# Reading an antibody interface, substitution by substitution

The target is the molybdopterin synthase sulfur carrier subunit from an unclassified Phenylobacterium: MTTTACAPPRPAGLPSAALHVLFFGKVADQFGRSLHLVIPPQGCPLSAVKSALADLVDGGAQALSASGVRAAVAQELVLDDTAWVRPGQEVAFFSAFSGG

The starting binder is an antibody Fv: VH: EVQLQQSGPELVQPGASVKISCKTSGYAIDEHLTHWVKQSHGKSLEWIGGILDRIKLISYKQSFKDKATLTVDKSSSTAYMELNSLTSEDSAVYYCATESLAYWGQGTLVTVSA VL: DILLTQSPAILSVSPGERVSFSCRASQSVSDELHWFQQRINGSPRLLIEYATNLESGIPSRFSGSGSGTDFTLTINSVESEDIADYYCQQSYQIPLTFGSGTKLEIK

Co-folded model of the target and the binder:
Amino acid sequence: MTTTACAPPRPAGLPSAALHVLFFGKVADQFGRSLHLVIPPQGCPLSAVKSALADLVDGGAQALSASGVRAAVAQELVLDDTAWVRPGQEVAFFSAFSGG
Amino acid sequence: EVQLQQSGPELVQPGASVKISCKTSGYAIDEHLTHWVKQSHGKSLEWIGGILDRIKLISYKQSFKDKATLTVDKSSSTAYMELNSLTSEDSAVYYCATESLAYWGQGTLVTVSA
Amino acid sequence: DILLTQSPAILSVSPGERVSFSCRASQSVSDELHWFQQRINGSPRLLIEYATNLESGIPSRFSGSGSGTDFTLTINSVESEDIADYYCQQSYQIPLTFGSGTKLEIK
């Protein structure tokens, strides 16, 4: 499901109700090291975050769905995409691979 | 070039603790997972846990949760594993490795004896 | 925990022979199955990642196949330097787990 609630940062201002998203390993090749994503005040599921991120960058969906890609929410590894994410938290995506 | 250099062998008494170091070069240690693996004599490899320090993520296999403590010192590019309350069953070679297990340290032999 | 069962425990072959190592997972691990070599007194060495991808610097005589639960490592023409233990390892689920290993002996 694609939702407008998880939208890219506003071009003219500071992130207001933002989720800090960090990228490590090969995923960072597509997204850079970090970005902020505007999300609803009550939060959203990680699946919505992934959908919004996939829309931001060419190849984003493939990068996030690639074998070995894992996520952590608020310093804890998540087992599936139903994990709830709230503004002010940190979400990290990282690859099980370290490319040479 | 990626390199992981571990501290030397340890001979310790039961009940003691040991802290194994894993000095790394060729990458930013806090931006990559560091794994720790145990290999007892004549047995296969057993994953202990991993740490991604940049986001303070530490994960342990359940059987090691009360045995091992993983830390990273970014300033010295060194990962550490402390093993507490040692018994003879902790005698093994311990390895550190990168997040994809592509690069390994040389191993640290821990021998627990009276 | 995902159990990886390797068979056989020992393979004994002549130089130049083709040899295959089997690894069976207790549940699907998709393509997240990796192969390692460990020579006597050495550290594990990654050979194949994600079932089929040869790691940089590994000789082309090594190849991997399979997905899901059944995986195979193959050495096309065994050389004396291939004497080692071989392990499979899955990264599909925490905790990461390794197979019990297959020892390769050269006659």

Binder residues are marked HC (heavy chain) or LC (light chain) and numbered sequentially along each chain, not by an antibody scheme. Unmarked residues are the target's.

The site includes the strand residues Phe24, Arg70, Ala92 and Phe94, the loop residues Ser67, Gly68 and Gln75 to Leu77, and the tail from Ala96 to Gly100. The starting design, our first lead, meets Phe24 and Phe94 with its heavy chain and Ser67 and Arg70 with its light chain. Nothing here has been made or tested; all structures and outcomes are computed.

## Candidate 1

Q: With HC Leu52→Phe, HC Ser100→Gly, HC Leu101→Phe and LC Asn53→Thr, is the binder stronger or weaker than the current lead?

A: Stronger, by prediction, so all four carry forward. HC Phe52 keeps the leucine's contact with Phe94 and adds Phe24, plausibly because a broad ring can span both aromatics. HC Gly100 forms a backbone-to-backbone hydrogen bond with Ala96, which the serine only grazed. HC Phe101 brushes Phe97, while LC position 53 stays clear of the target. Elsewhere, HC Leu33 loses Phe94 and LC Leu96 gains Phe97. No single substitution can claim the credit.

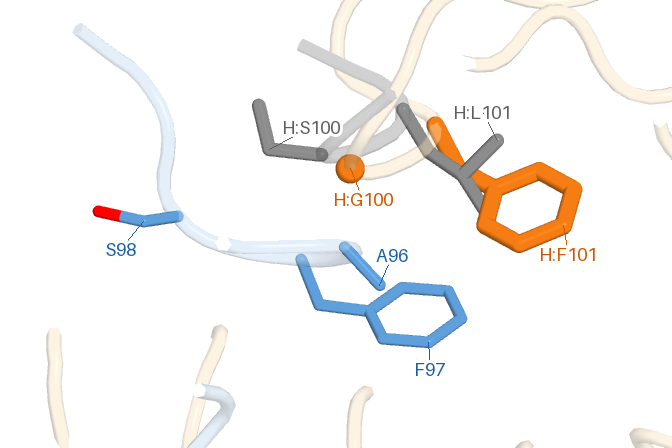
HC Ser100→Gly and HC Leu101→Phe beside Ala96, Phe97 and Ser98, with old side chains gray, new ones orange and target residues blue. Each close-up shows one of several predicted models, with close polar atoms joined by dashes; the text follows the consensus of the predictions, so the two can differ.

## Candidate 2

Q: Is the binder worse after HC Glu31→Asn, HC Leu57→Arg, HC Ser59→Asn and LC Tyr92→Asn?

A: Yes, it is predicted to bind far worse, and no reliable pose emerges. HC Glu31 can no longer form its salt bridge with Arg33, and a charge replaces the leucine lying against Glu76, Leu77 and Phe94. Either could matter more than the other two positions, which only skim the target.

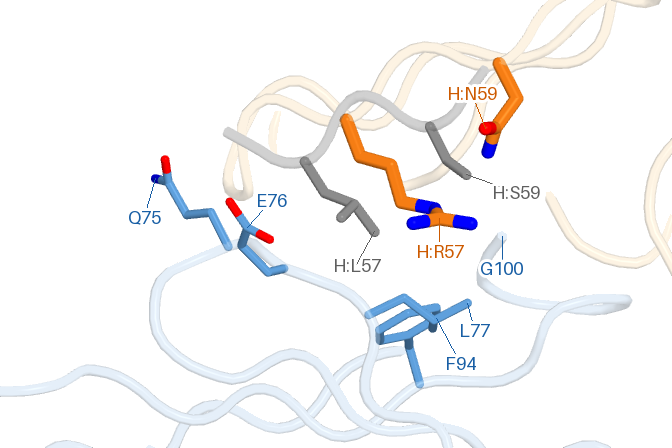
HC Leu57→Arg and HC Ser59→Asn near Glu76, Leu77 and Phe94.

## Candidate 3

Q: What do HC Leu57→Asn and LC Leu96→Phe do to target engagement?

A: Predicted engagement is much weaker. HC Asn57 hydrogen-bonds to the Gln75 backbone but gives up the packing against Glu76, Leu77 and Phe94, perhaps a poor trade on a greasy surface. LC Phe96 only grazes Ala96, where the leucine rested on Phe97. This pair alone cannot separate the two effects.

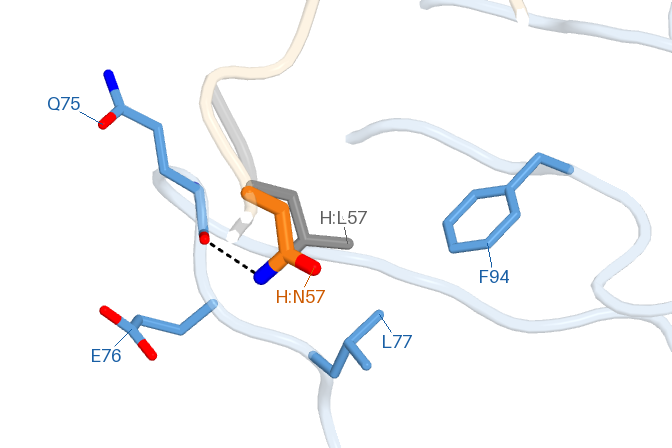
HC Leu57→Asn among Gln75, Glu76, Leu77 and Phe94.

## Candidate 4

Q: Briefly, what is the expected effect of HC Phe52→Ser and LC Tyr50→His?

A: They are expected to diminish binding sharply, leaving no dependable pose. Serine is too small to cover Phe24 and Phe94 as HC Phe52 does, and histidine offers Ser67 and Gly68 a smaller ring than LC Tyr50. Lost packing at either place could be responsible.

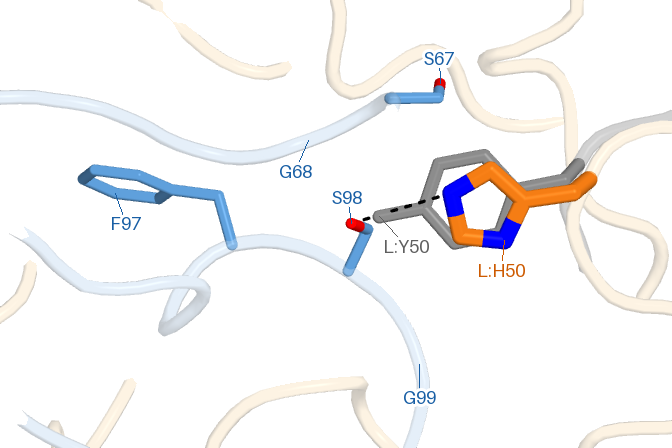
LC Tyr50→His near Ser67, Gly68 and Phe97.

## Candidate 5

Q: What happens to binding if we go with LC Glu32→Gln?

A: Modelled binding gets far weaker, and the pose becomes uncertain. The glutamate forms a salt bridge with Arg70. Glutamine has nearly the same shape but no charge, so this lone substitution suggests that the charge pairing anchors the light chain.

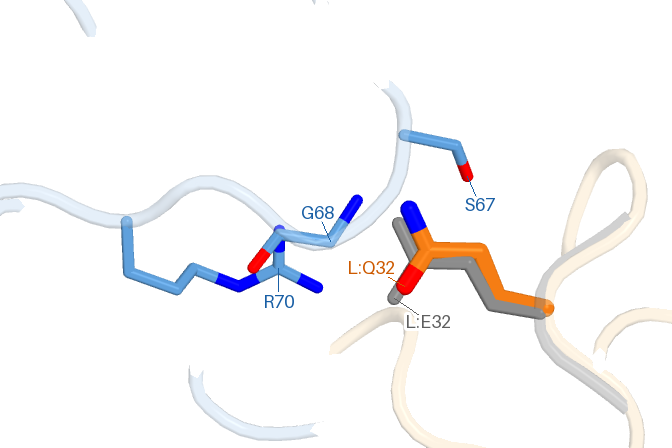
LC Glu32→Gln, laid onto the earlier design's pose, with Ser67, Gly68 and Arg70.

## Candidate 6

Q: Say we engineer in HC Ile55→Arg, HC Phe101→Leu, LC Asp31→Ser and LC Leu96→Asn. Gain, loss or no real change?

A: A large predicted loss, with no trustworthy pose. HC Ile55 sits against Phe24, Ala92 and Phe94, an unwelcoming place for a charge. The other substitutions alter the residue that hydrogen-bonds to Ser67 and two that touch Phe97, so the blame may be shared.

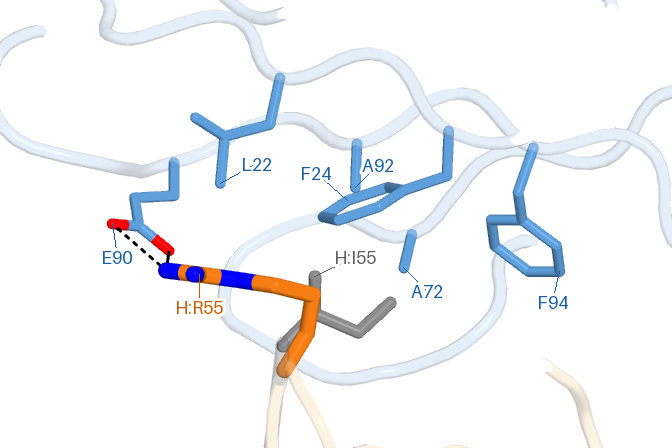
HC Ile55→Arg facing Phe24, Ala92 and Phe94.

## Candidate 7

Q: Is the LC Leu96→Tyr variant a stronger binder than the current lead, or a weaker one?

A: Neither; predicted binding is about equal, and the lead stays. The tyrosine leaves Phe97 and skims Arg70, Leu77 and Leu79 as the pose shifts. Phe97 now meets HC Val2, HC Tyr27 and HC His32 instead of HC His35, and LC Asp31 loses its bond to Ser67. The gains and losses may simply cancel.

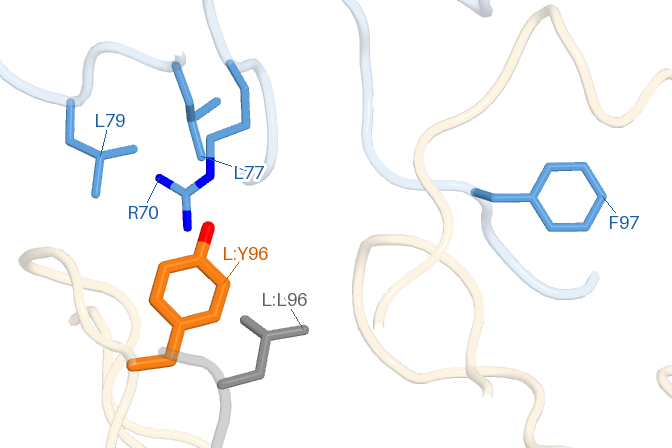
LC Leu96→Tyr with Arg70, Leu77, Leu79 and Phe97.

## Candidate 8

Q: Is the binder worse after HC Lys56→Ile?

A: Yes, it is computed to bind worse. Both side chains lie against Gln75, so the contacts do not explain the drop.

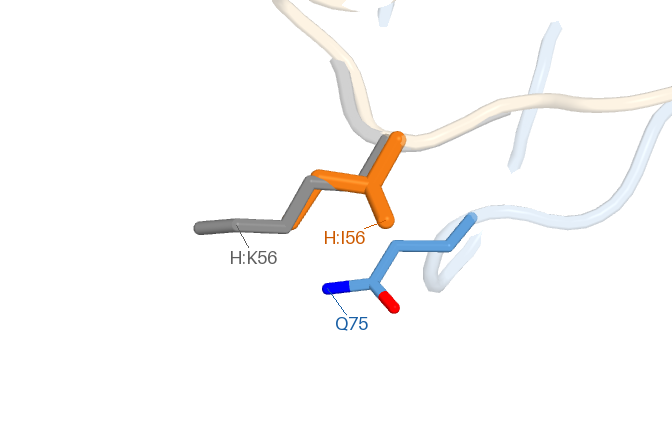
HC Lys56→Ile next to Gln75.

## Candidate 9

Q: What consequence does HC Arg54→Ile have for target engagement?

A: Probably weaker engagement, the prediction says. Isoleucine keeps the contact with Phe24 and removes a positive charge close to Arg33, which sounds helpful. However, HC His35 and LC Leu96 lose Phe97, while LC His34 gains it and HC Leu57 gains Ala72. That rearrangement may cost more than the relieved repulsion returns.

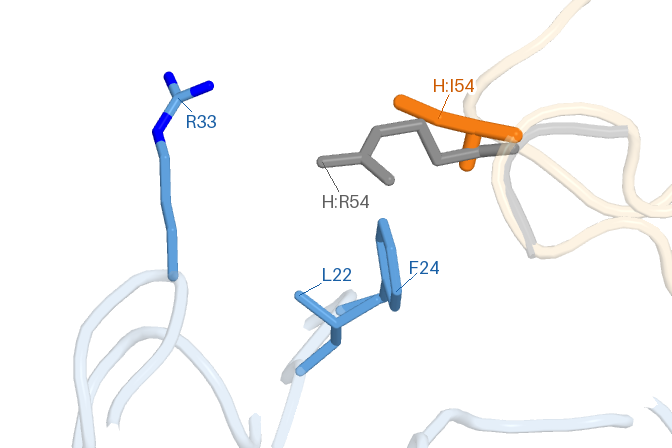
HC Arg54→Ile near Leu22, Phe24 and Arg33.

## Candidate 10

Q: In short, what should we expect from HC Ile55→Gln, HC Gly100→Thr, LC Tyr50→Trp and LC Ser91→Tyr?

A: Binding is expected to fall steeply, with no credible pose. Glutamine brings a polar group to the Phe24, Ala92 and Phe94 patch. The other three add bulk where the lead already fits against Ala96, Ser67 and Arg70, respectively. Misplaced polarity and crowding are both plausible causes.

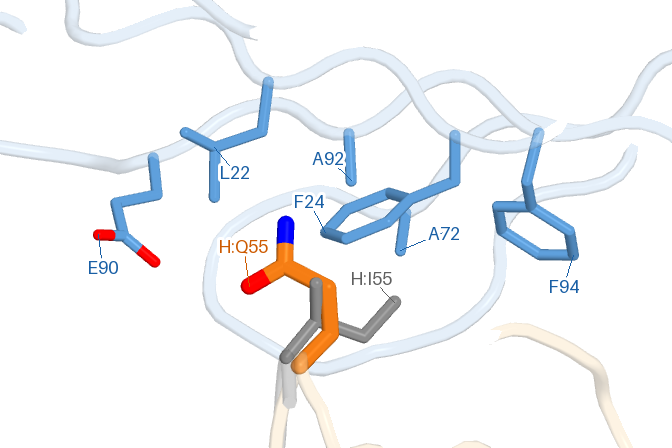
HC Ile55→Gln facing Phe24, Ala92 and Phe94.

## Candidate 11

Q: What happens if we go with HC Leu57→Phe, HC Phe101→Asp, LC Ser91→Thr and LC Leu96→Thr?

A: Predicted binding gets weaker. HC Phe57 retains Leu77 but loses Glu76 and Phe94, hinting that shape matters here as well as greasiness. HC Asp101 trades a light touch on Phe97 for a hydrogen bond to the Gly99 backbone. LC Thr91 preserves the serine's contacts with Arg70 and Phe97, whereas LC Thr96 lets go of Phe97.

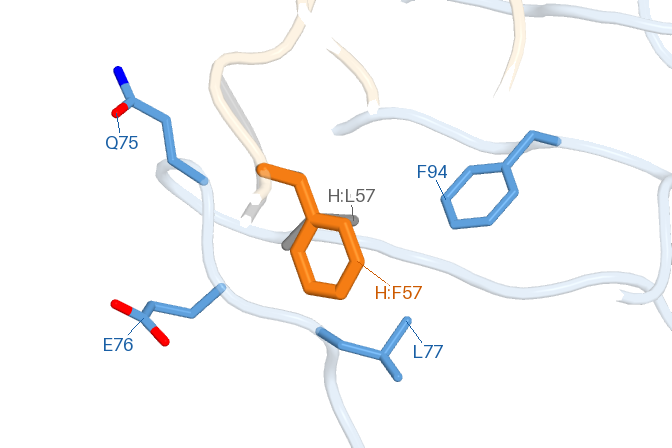
HC Leu57→Phe among Glu76, Leu77 and Phe94.

## Candidate 12

Q: Say we introduce HC Leu33→Ile and HC Glu99→Met. Gain, loss or no real change?

A: A predicted gain, and this pair joins the lead. HC Ile33 reaches Phe94, where the leucine had no lasting contact. HC Met99 brushes Ser98 to Gly100, whereas the glutamate lay against Ala96. Phe97 exchanges HC His35 and LC Leu96 for LC His34, LC Phe36 and LC Leu46. Better nonpolar packing around the tail may be the reason, though neither substitution is tested alone.

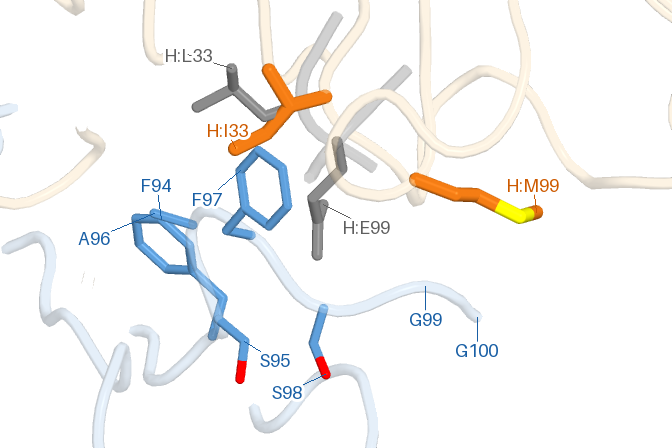
HC Leu33→Ile and HC Glu99→Met along Phe94 to Gly100.

## Candidate 13

Q: Which describes the LC Glu55→Gln variant: stronger than the current lead, or weaker?

A: Neither; modelled binding is roughly equivalent, so the lead is unchanged. Neither side chain makes lasting contact with the target. Unlike at LC position 32, this charge has no target partner to lose.

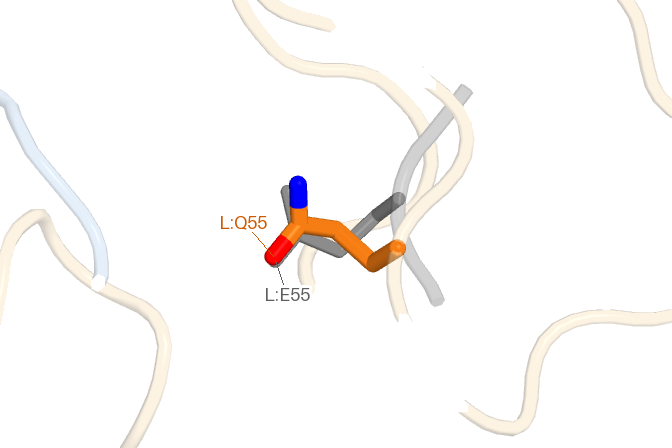
LC Glu55→Gln, with no target residue close enough to draw.

## Candidate 14

Q: Is the binder worse after HC Ile55→Val, HC Leu57→Glu, LC Asp31→Val and LC Tyr92→Glu?

A: Yes, far worse by prediction, and without a convincing pose. HC position 55 shrinks, HC position 57 puts a negative charge beside Glu76 and a hydrophobic patch, and LC Val31 has no side-chain group to hydrogen-bond with Ser67. LC Tyr92 binds Arg70 through its backbone, so its replacement is harder to judge.

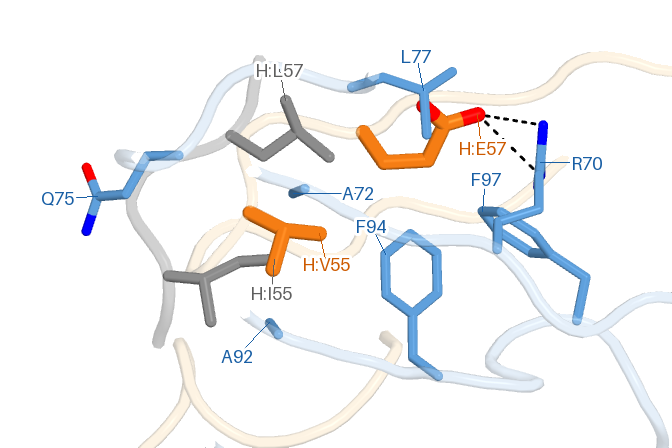
HC Ile55→Val and HC Leu57→Glu near Leu77, Ala92 and Phe94.

## Candidate 15

Q: How do HC Arg54→Thr, LC Asp31→Glu, LC Glu32→Pro and LC Tyr50→Phe affect target engagement?

A: Computed engagement is much weaker, with no settled pose. Proline cannot form the salt bridge to Arg70, a loss that Candidate 5 suggests is enough by itself. The other substitutions could also disturb contacts with Phe24, Ser67, Gly68 and Phe97.

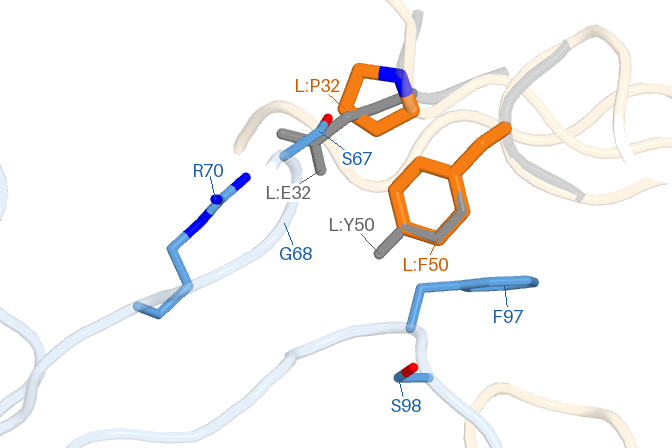
LC Tyr50→Phe and LC Glu32→Pro, laid onto the earlier design's pose, with Ser67, Gly68, Arg70 and Phe97.

## Candidate 16

Q: What is the expected effect of LC Leu96→Phe?

A: It is expected to enhance binding, and it carries forward. In the current lead the leucine has no lasting target contact, but the ring reaches Ala96 and Phe97. HC Ile33 also gains packing against Ala96 and Ser98 and a backbone-to-backbone hydrogen bond with Ser98, although LC Phe36 and LC Glu49 lose Phe97. The ring seems to help seat the tail.

Candidate 3 included this same substitution, so HC Leu57→Asn becomes the likelier culprit there, though the surrounding residues have since changed.

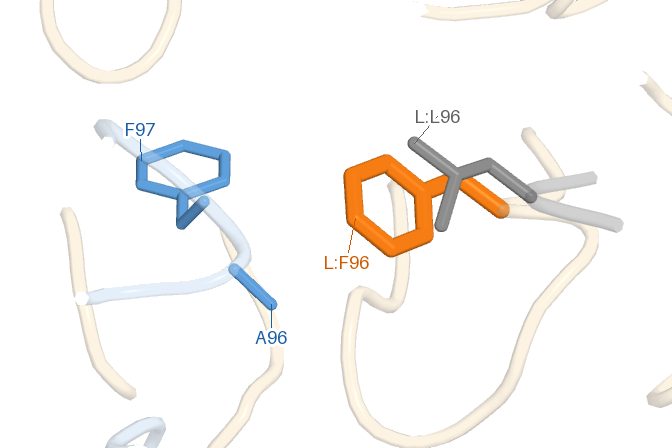
LC Leu96→Phe beside Ala96 and Phe97.

## Candidate 17

Q: What happens to binding with HC Ile33→Val?

A: It weakens in the prediction. Isoleucine contacts Phe94, Ala96, Ser98 and Gly99. Valine, one carbon smaller, only grazes Ala96 and Gly99 and loses the backbone bond to Ser98. A new backbone bond between HC Gly100 and Phe97 apparently does not compensate.

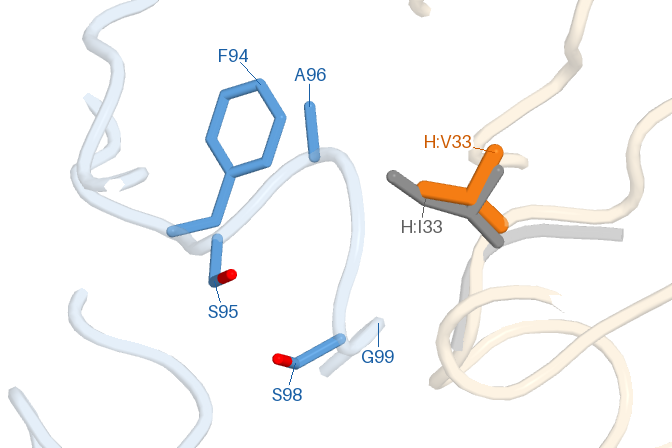
HC Ile33→Val near Phe94, Ala96, Ser98 and Gly99.

## Candidate 18

Q: Say we engineer in HC Phe52→Leu, HC Met99→Phe, LC Ser30→Arg and LC Phe96→Tyr. Gain, loss or no real change?

A: A predicted loss, so the lead stands. HC Leu52 holds Phe24 and Phe94 but drops Gly99, which HC Phe99 now contacts. LC position 30 remains away from the target. LC Tyr96 loses Phe97 and only skims Ala96, while HC Ile33 loses its hold on Ala96 and Ser98. A looser grip on the tail is a reasonable inference, but it cannot be pinned on one substitution.

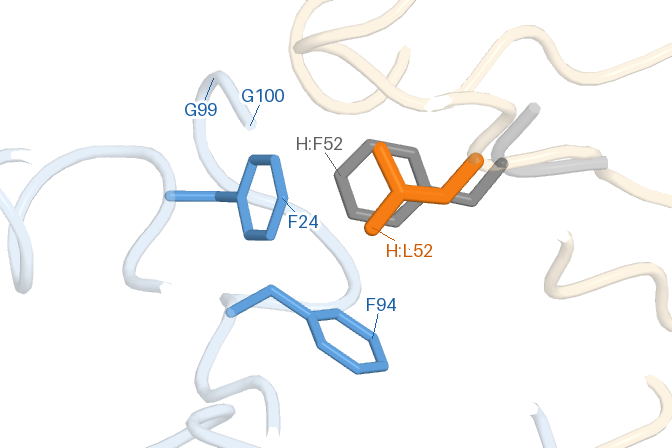
HC Phe52→Leu with Phe24, Phe94 and Gly99.

## The final design

The best design overall is Candidate 16: VH: EVQLQQSGPELVQPGASVKISCKTSGYAIDEHITHWVKQSHGKSLEWIGGIFDRIKLISYKQSFKDKATLTVDKSSSTAYMELNSLTSEDSAVYYCATMGFAYWGQGTLVTVSA VL: DILLTQSPAILSVSPGERVSFSCRASQSVSDELHWFQQRINGSPRLLIEYATTLESGIPSRFSGSGSGTDFTLTINSVESEDIADYYCQQSYQIPFTFGSGTKLEIK

It carries HC Leu33→Ile, HC Leu52→Phe, HC Glu99→Met, HC Ser100→Gly, HC Leu101→Phe, LC Asn53→Thr and LC Leu96→Phe. It is predicted to bind far better than the starting design, with a confidently modelled interface.

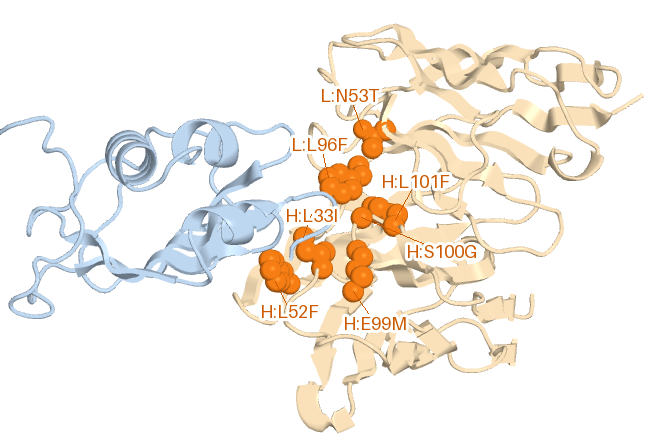
The whole final complex, with the target pale blue, the binder pale orange and side chains that differ from the start as orange spheres.

## What this target wants

Over Phe24, Ala92, Phe94 and Leu77, the predictions favor well-fitted hydrophobic side chains: HC Phe52, HC Ile55 and HC Leu57. Every candidate with a polar or charged residue at one of these positions fares far worse, though always alongside other substitutions. Next to them, HC Arg54 and HC Lys56 are each preferred to isoleucine, so extra greasiness is not a general remedy.

At Arg70, the predictions favor a negative charge from LC Glu32, accompanied by backbone hydrogen bonds from LC Ser91 and LC Tyr92. LC Asp31 and LC Tyr50 meet Ser67, although neither is tested alone.

Along the tail, they favor isoleucine over valine at HC position 33 and phenylalanine over leucine at LC position 96, with HC His35, HC Phe101 and LC His34 also surrounding Phe97. The changes to avoid are neutralizing the partner of Arg70, adding polarity to the hydrophobic patch and trimming the side chains that hold the tail.